Student: A tyrosine on one of the target's strands meets both CDR1 and CDR2 of our starting nanobody. The target is a carboxypeptidase regulatory-like domain-containing protein from Gimesia, with this sequence: MIRSGLFIGLLSLVLSGCGTQLGDEPSRRVVQGTVIYEEAPITDGLIRFTPLGEQGGPASSAYIKNGTFIIDHKGGVPLGKHRVQVEAYRPVDKKVEDSPMDDGPSTEQYLPDEWNSASTLEIQIEAGQEPHKHEFNLKK

The nanobody starts as: QVQLQESGGGLVQPGGSLRLSCAASGTSLSYHPMGWYRQAPGKERELVASIHRGIVLDYAESVEGRFTISRDNVKNTLYLQMNSLKPEDTAMYYCRDLYTDSWGQGTQVTVSS

The predicted pose of the binder on its target:
Amino acid sequence: MIRSGLFIGLLSLVLSGCGTQLGDEPSRRVVQGTVIYEEAPITDGLIRFTPLGEQGGPASSAYIKNGTFIIDHKGGVPLGKHRVQVEAYRPVDKKVEDSPMDDGPSTEQYLPDEWNSASTLEIQIEAGQEPHKHEFNLKK
Amino acid sequence: QVQLQESGGGLVQPGGSLRLSCAASGTSLSYHPMGWYRQAPGKERELVASIHRGIVLDYAESVEGRFTISRDNVKNTLYLQMNSLKPEDTAMYYCRDLYTDSWGQGTQVTVSS
């Protein structure tokens, strides 16, 4: 009785080891939301999600227009934890027109480094059918 | 006023290449989000590729790996390099300034044997 059941059971576990054939490409989820800096929507900006961890994967970026963004291309952002970087731009007056090109108002990036080059902002993207919605409320 | 002028379209055989150009005036492409769109006969206009401040934001899935969006800040010109062209890429291609919501007049690309 003991001798027959144990050996057959071990053989069944070998078949379950084939699960790694799936998921060579990361699963993704649509991400959308708002970006506020100092109580005002970011009218013109960029948001970038960079995968954290050893799996890696491509970064995902979107234009922020009037405080909103969406990433739905190719099914959205890869699942997992991401570092989030935000840049925001506003018009400035020109001082000198010595540039080879002067085709409109110049802009400047105005967010502190802690939201872009030095950002530690993170988000976890989980599986789901509905868009992942997030409100980024950034402070000085 | 922003003015956008596309060029570089034409007739090409399948597997061929074209480079589209969009010359801009009244705006600086260095600072504005820009995109290429296309409209095939009987279809709605669709995004092909977009770029903002040197960062590619988007490619349509059907063109990824074959098309490359880029720009030349000195010439204030947006480009779309189109390789491995297929008959399904046949469309009118438009340049768009996404900040001002301005469009060019378009350039025709026809891929036919």

Tutor: That tyrosine is target Y63, numbering each chain sequentially rather than by an antibody scheme. All structures and effects here come from comparing predicted complexes, not from measurement.

Student: Each step mutates the baseline, our best binder so far. What does I55->F + L57->Q do in CDR2?

Tutor: It ranks worse. Binder I55 grazes target L46 and R48, while L57 lies against target L46, A62 and Y63. The variant cannot be placed reliably. Polar glutamine may suit that greasy patch poorly, but either mutation could be responsible.

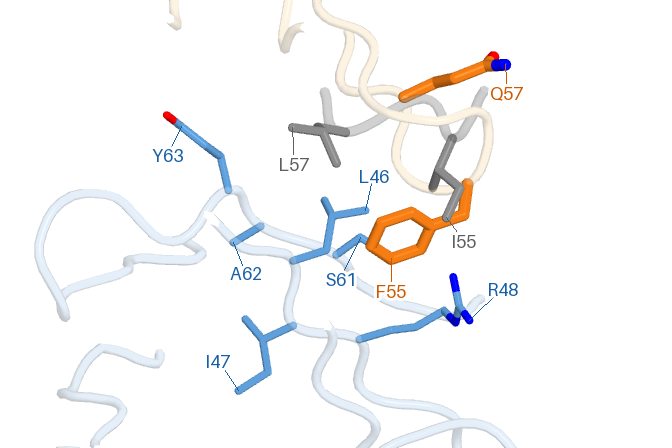
I55->F + L57->Q overlaid on the earlier pose, with old side chains gray, new ones orange, and target residues, including L46, R48 and Y63, blue. The close-ups each come from a single predicted structure, whose polar contacts are dashed; the text counts only contacts that most of the models share.

Student: And G54->S, in the same loop?

Tutor: It is predicted to be tolerated, with no real gain, so G54 stays. Neither residue makes lasting contact with the target.

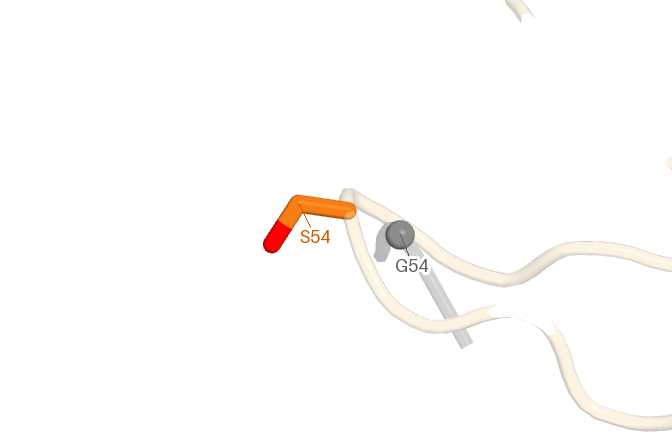
G54->S, with no target residue near enough to draw.

Student: What about P33->V in CDR1?

Tutor: The calculation disfavors it. Proline rests against target Y63, and with valine the binding geometry is uncertain. Both are nonpolar, so the ring's shape or its restraint on the backbone may matter.

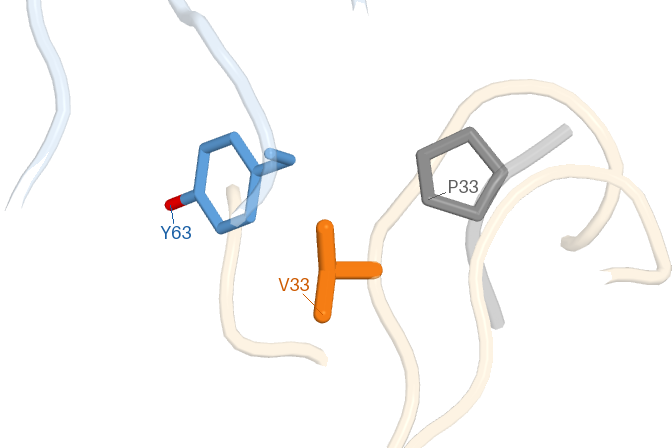
P33->V beside target Y63.

Student: Suppose we combine P33->K + Y99->F?

Tutor: That is expected to be a weaker binder. It replaces the proline against target Y63 and removes the hydroxyl from CDR3's Y99, which only brushes the same ring. No dependable arrangement emerges, and the two effects cannot be separated.

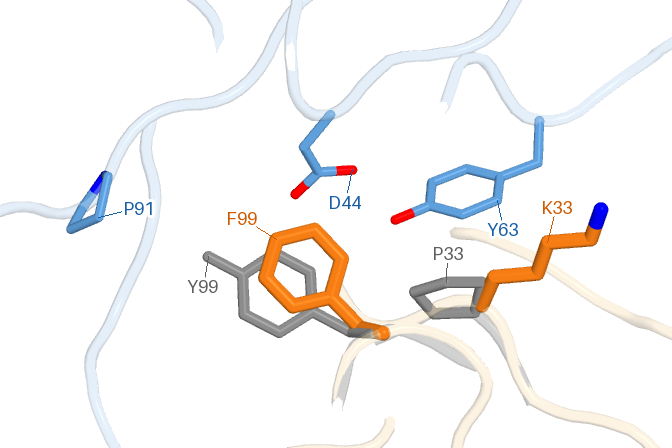
P33->K + Y99->F overlaid on the earlier pose, near target D44, Y63 and P91.

Student: How does P33->W + H52->M fare?

Tutor: It ranks worse. In CDR2, H52 hydrogen-bonds to target D44 and touches L46 and Y63. Both mutations thus alter partners of Y63, perhaps spoiling the fit around it, though the new complex is too uncertain to tell.

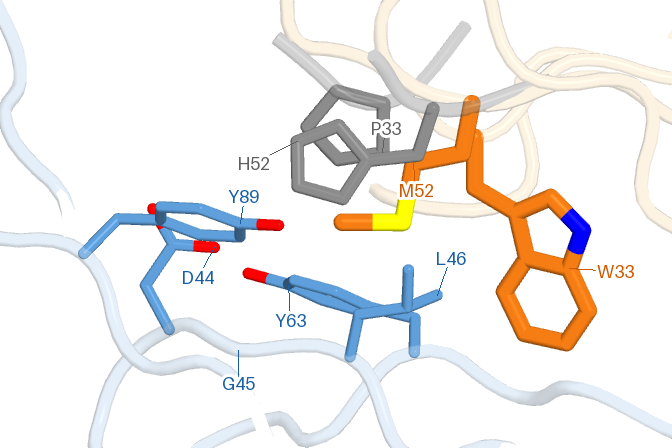
P33->W + H52->M among target D44, L46, Y63 and Y89.

Student: And H52->F alone?

Tutor: It is predicted to boost binding and becomes the baseline. Phenylalanine gives up the hydrogen bond to target D44, keeps L46 and Y63, and reaches Y89. A larger, nonpolar ring among leucine and tyrosines seems worth more than that bond.

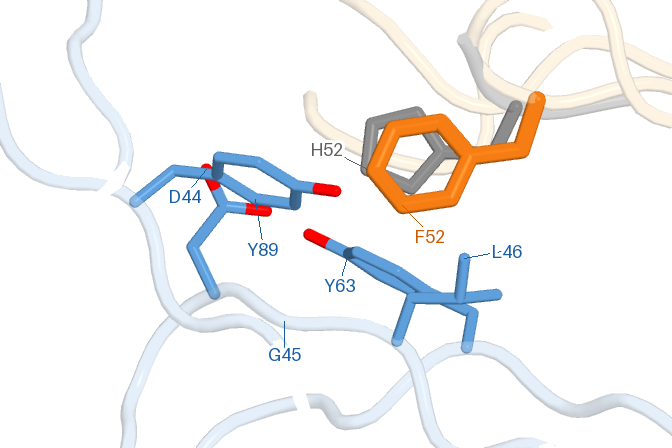
H52->F with target D44, L46, Y63 and Y89.

Student: What happens with L57->K + Y59->F in CDR2?

Tutor: The pair is predicted to be very damaging. In this baseline, L57 sits against target S61, and the backbone of Y59 hydrogen-bonds to target H73. The variant has no trustworthy placement. Phenylalanine could still make a backbone bond, so burying lysine's charge is a plausible cause, though unproven.

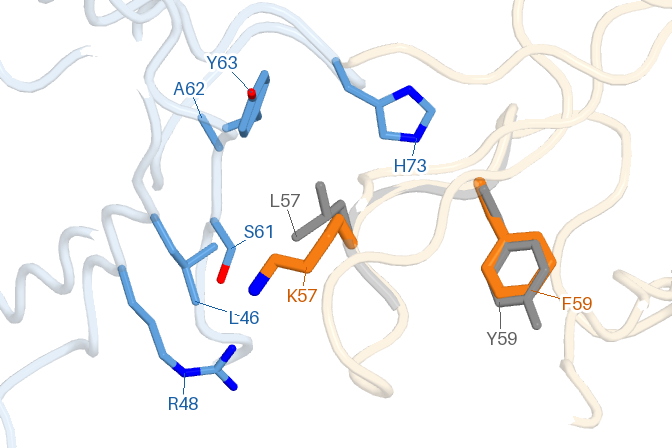
L57->K + Y59->F overlaid on the earlier pose, near target L46, S61, A62 and H73.

Student: And R53->T + Y59->F, also in CDR2?

Tutor: It ranks far worse. Binder R53 lies along target Y89 and hydrogen-bonds to T107, a span threonine is probably too short for. But the new contacts are unclear, and Y59->F occurs in both these pairs, so it may contribute.

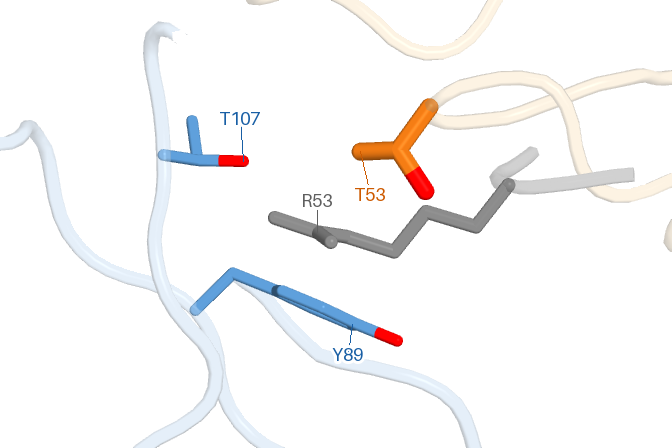
R53->T beside target Y89 and T107.

Student: What does Y99->R do in CDR3?

Tutor: The calculation favors it, and it is carried forward. Tyrosine at this stage leans on target D44. Arginine preserves that contact and adds a salt bridge, so pairing with the acid likely explains the gain.

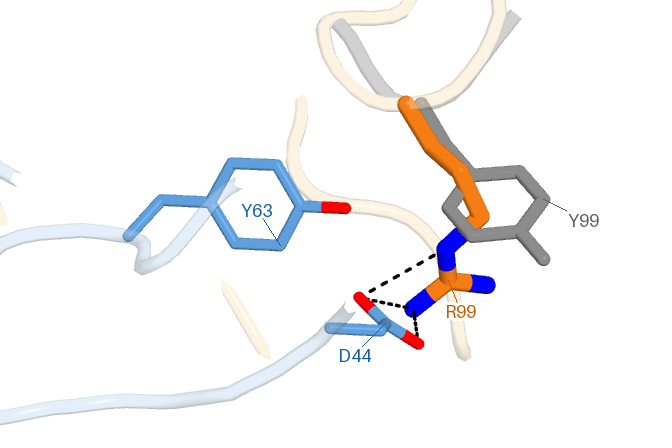
Y99->R near target D44 and Y63.

Student: How about L57->F?

Tutor: It is predicted to diminish binding sharply, so leucine stays. Leucine touches target S61, whereas phenylalanine touches L46, S61 and A62. These contacts don't explain the loss, and touching more residues need not mean fitting better.

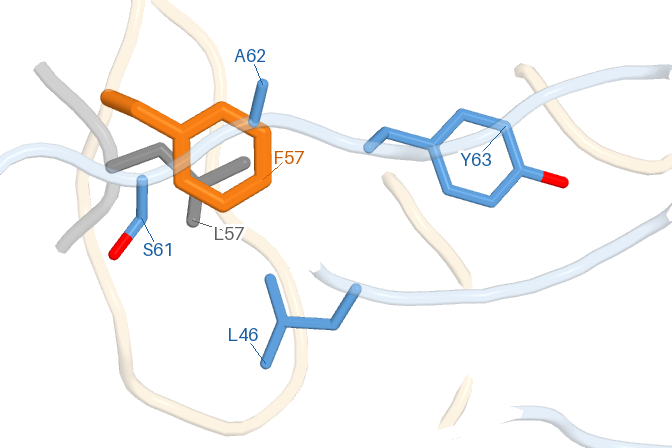
L57->F beside target L46, S61, A62 and Y63.

Student: And L98->Y in CDR3?

Tutor: That ranks worse and is dropped. Both residues hydrogen-bond through the backbone to target K65, and tyrosine adds contact with target Y63. Nothing in those interactions accounts for the decline.

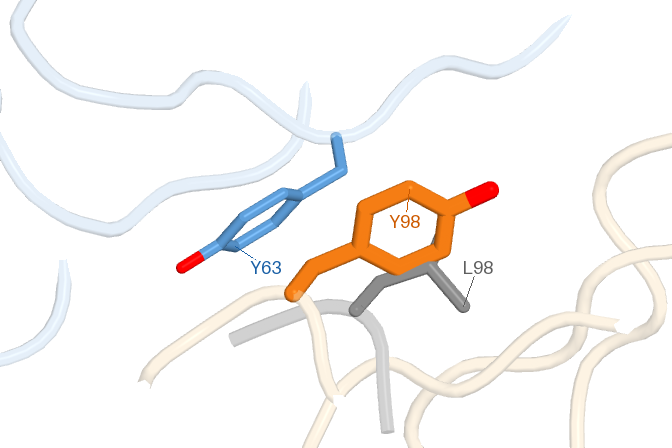
L98->Y next to target Y63.

Student: What comes of T27->H + D58->V, in CDR1 and CDR2?

Tutor: Together they are predicted to be advantageous, and both join the baseline. T27 has no stable partner, and histidine only skims target D103. Valine loses aspartate's hydrogen bond to target H73 but still rests against it. Nonpolar contact may be enough there, although neither mutation can take the credit alone.

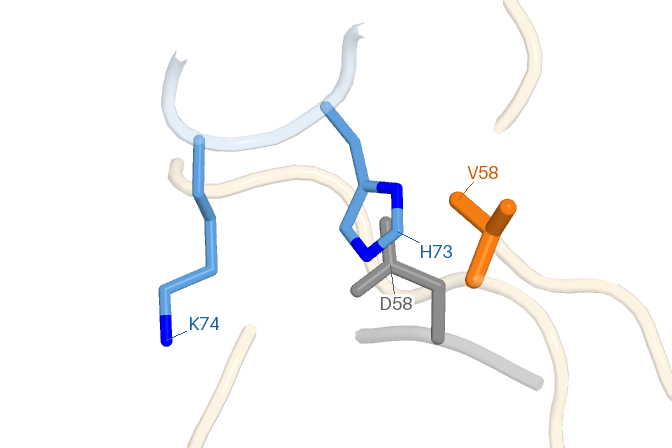
D58->V near target H73 and K74.

Student: What about L29->G + S30->G + Y31->L in CDR1?

Tutor: This is expected to be a stronger binder, and all three are kept. Position 29 has no settled contact before or after, and G30 newly brushes target T107. Where Y31 touches target S106, L31 nestles against D44, Y89, P91 and T107. Binder I55 also gains contact with target R48. Flexible glycines may help the leucine settle in, but the gain belongs to the set.

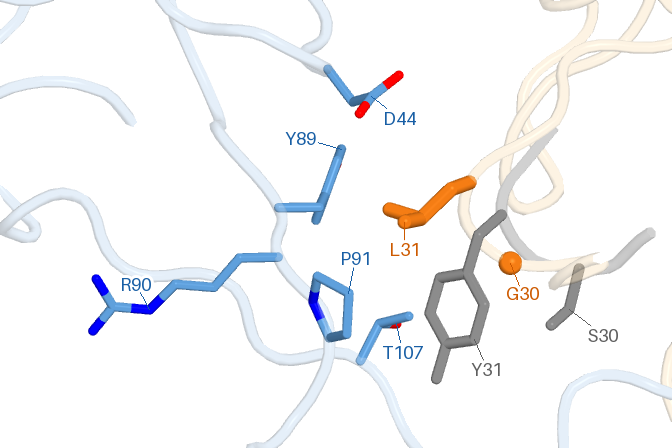
S30->G + Y31->L, with the old binder overlaid on the new pose, near target D44, Y89, P91 and T107.

Student: And P33->S + Y59->K?

Tutor: The calculation strongly disfavors it. The baseline has proline against target Y63 and the Y59 backbone bonded to target H73, while the variant finds no convincing position. Losing proline again may hurt, but so may adding lysine.

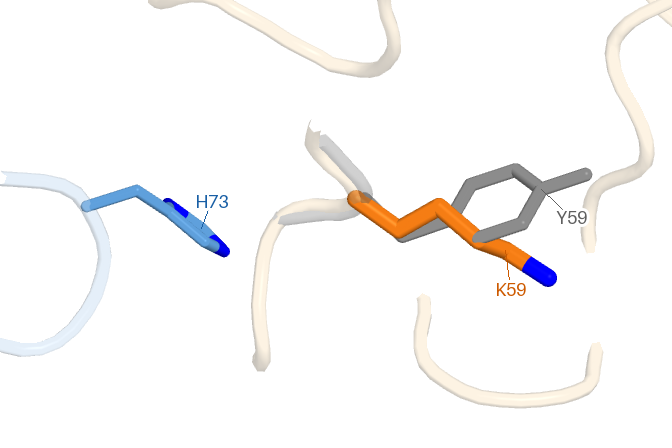
Y59->K overlaid on the earlier pose, beside target H73.

Student: What does G26->P do in CDR1?

Tutor: It ranks about the same, so the baseline keeps glycine. Neither residue engages the target consistently. Elsewhere, binder H27 gains contact with target G104, while binder I55 loses target R48.

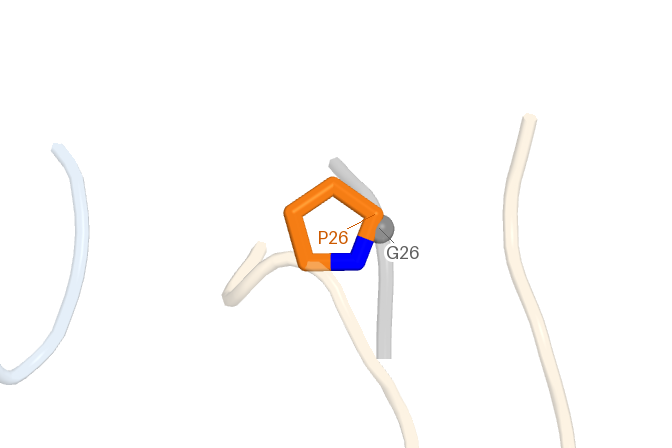
G26->P, with no target residue within drawing distance.

Student: And R53->T by itself?

Tutor: It is predicted to be highly damaging and is not kept. Threonine still touches target Y89 but loses the hydrogen bond to T107. The binder shifts, and its L31 parts from target D44 and P91. This isolates the mutation and suggests that arginine's reach helps hold CDR1 in place too.

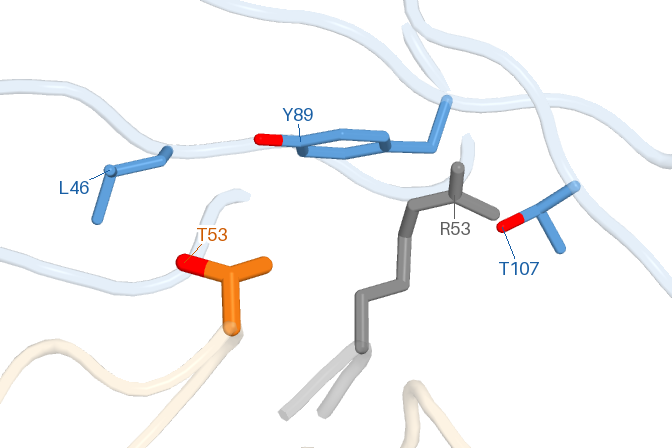
R53->T with target L46, Y89 and T107.

Student: Which design is best overall?

Tutor: The one carrying T27->H + L29->G + S30->G + Y31->L + H52->F + D58->V + Y99->R. It ranks far better than the start, and its interface is predicted with confidence: QVQLQESGGGLVQPGGSLRLSCAASGHSGGLHPMGWYRQAPGKERELVASIFRGIVLVYAESVEGRFTISRDNVKNTLYLQMNSLKPEDTAMYYCRDLRTDSWGQGTQVTVSS

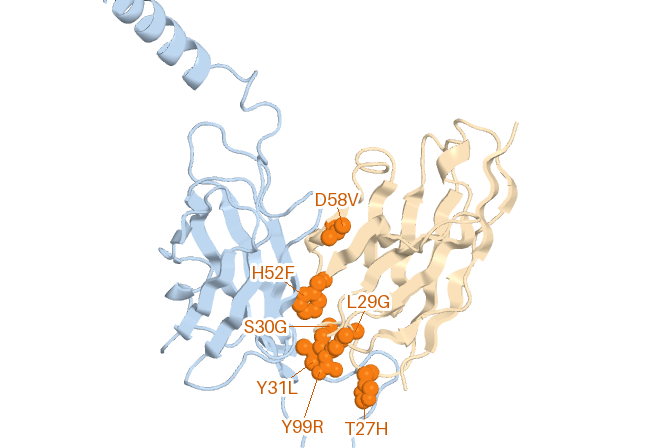
The final complex, with the target pale blue, the binder pale orange, and side chains that differ from the start as orange spheres.

Student: So what does this target want from a binder?

Tutor: The predictions favor nonpolar side chains fitted to its strands: binder P33 on target Y63, an aromatic F52 among target L46, Y63 and Y89, and L57 on target S61 and A62. They also favor binder L31, together with the preceding glycines, against target Y89 and P91.

Around these, they favor long or charged partners, with binder R53 reaching target T107 and R99 pairing with target D44. The model also has salt bridges from binder E64 to target K74 and binder D101 to target K65, though no step tests them. Backbone bonds join binder Y59 to target H73, where V58 also rests, and binder L98 to target K65.

The predictions argue against shortening R53 to threonine, replacing P33, or swapping the leucines at 57 and 98 for aromatic rings. Polar residues at 57 and changes at 59 are also suspect, although they appear only alongside other mutations.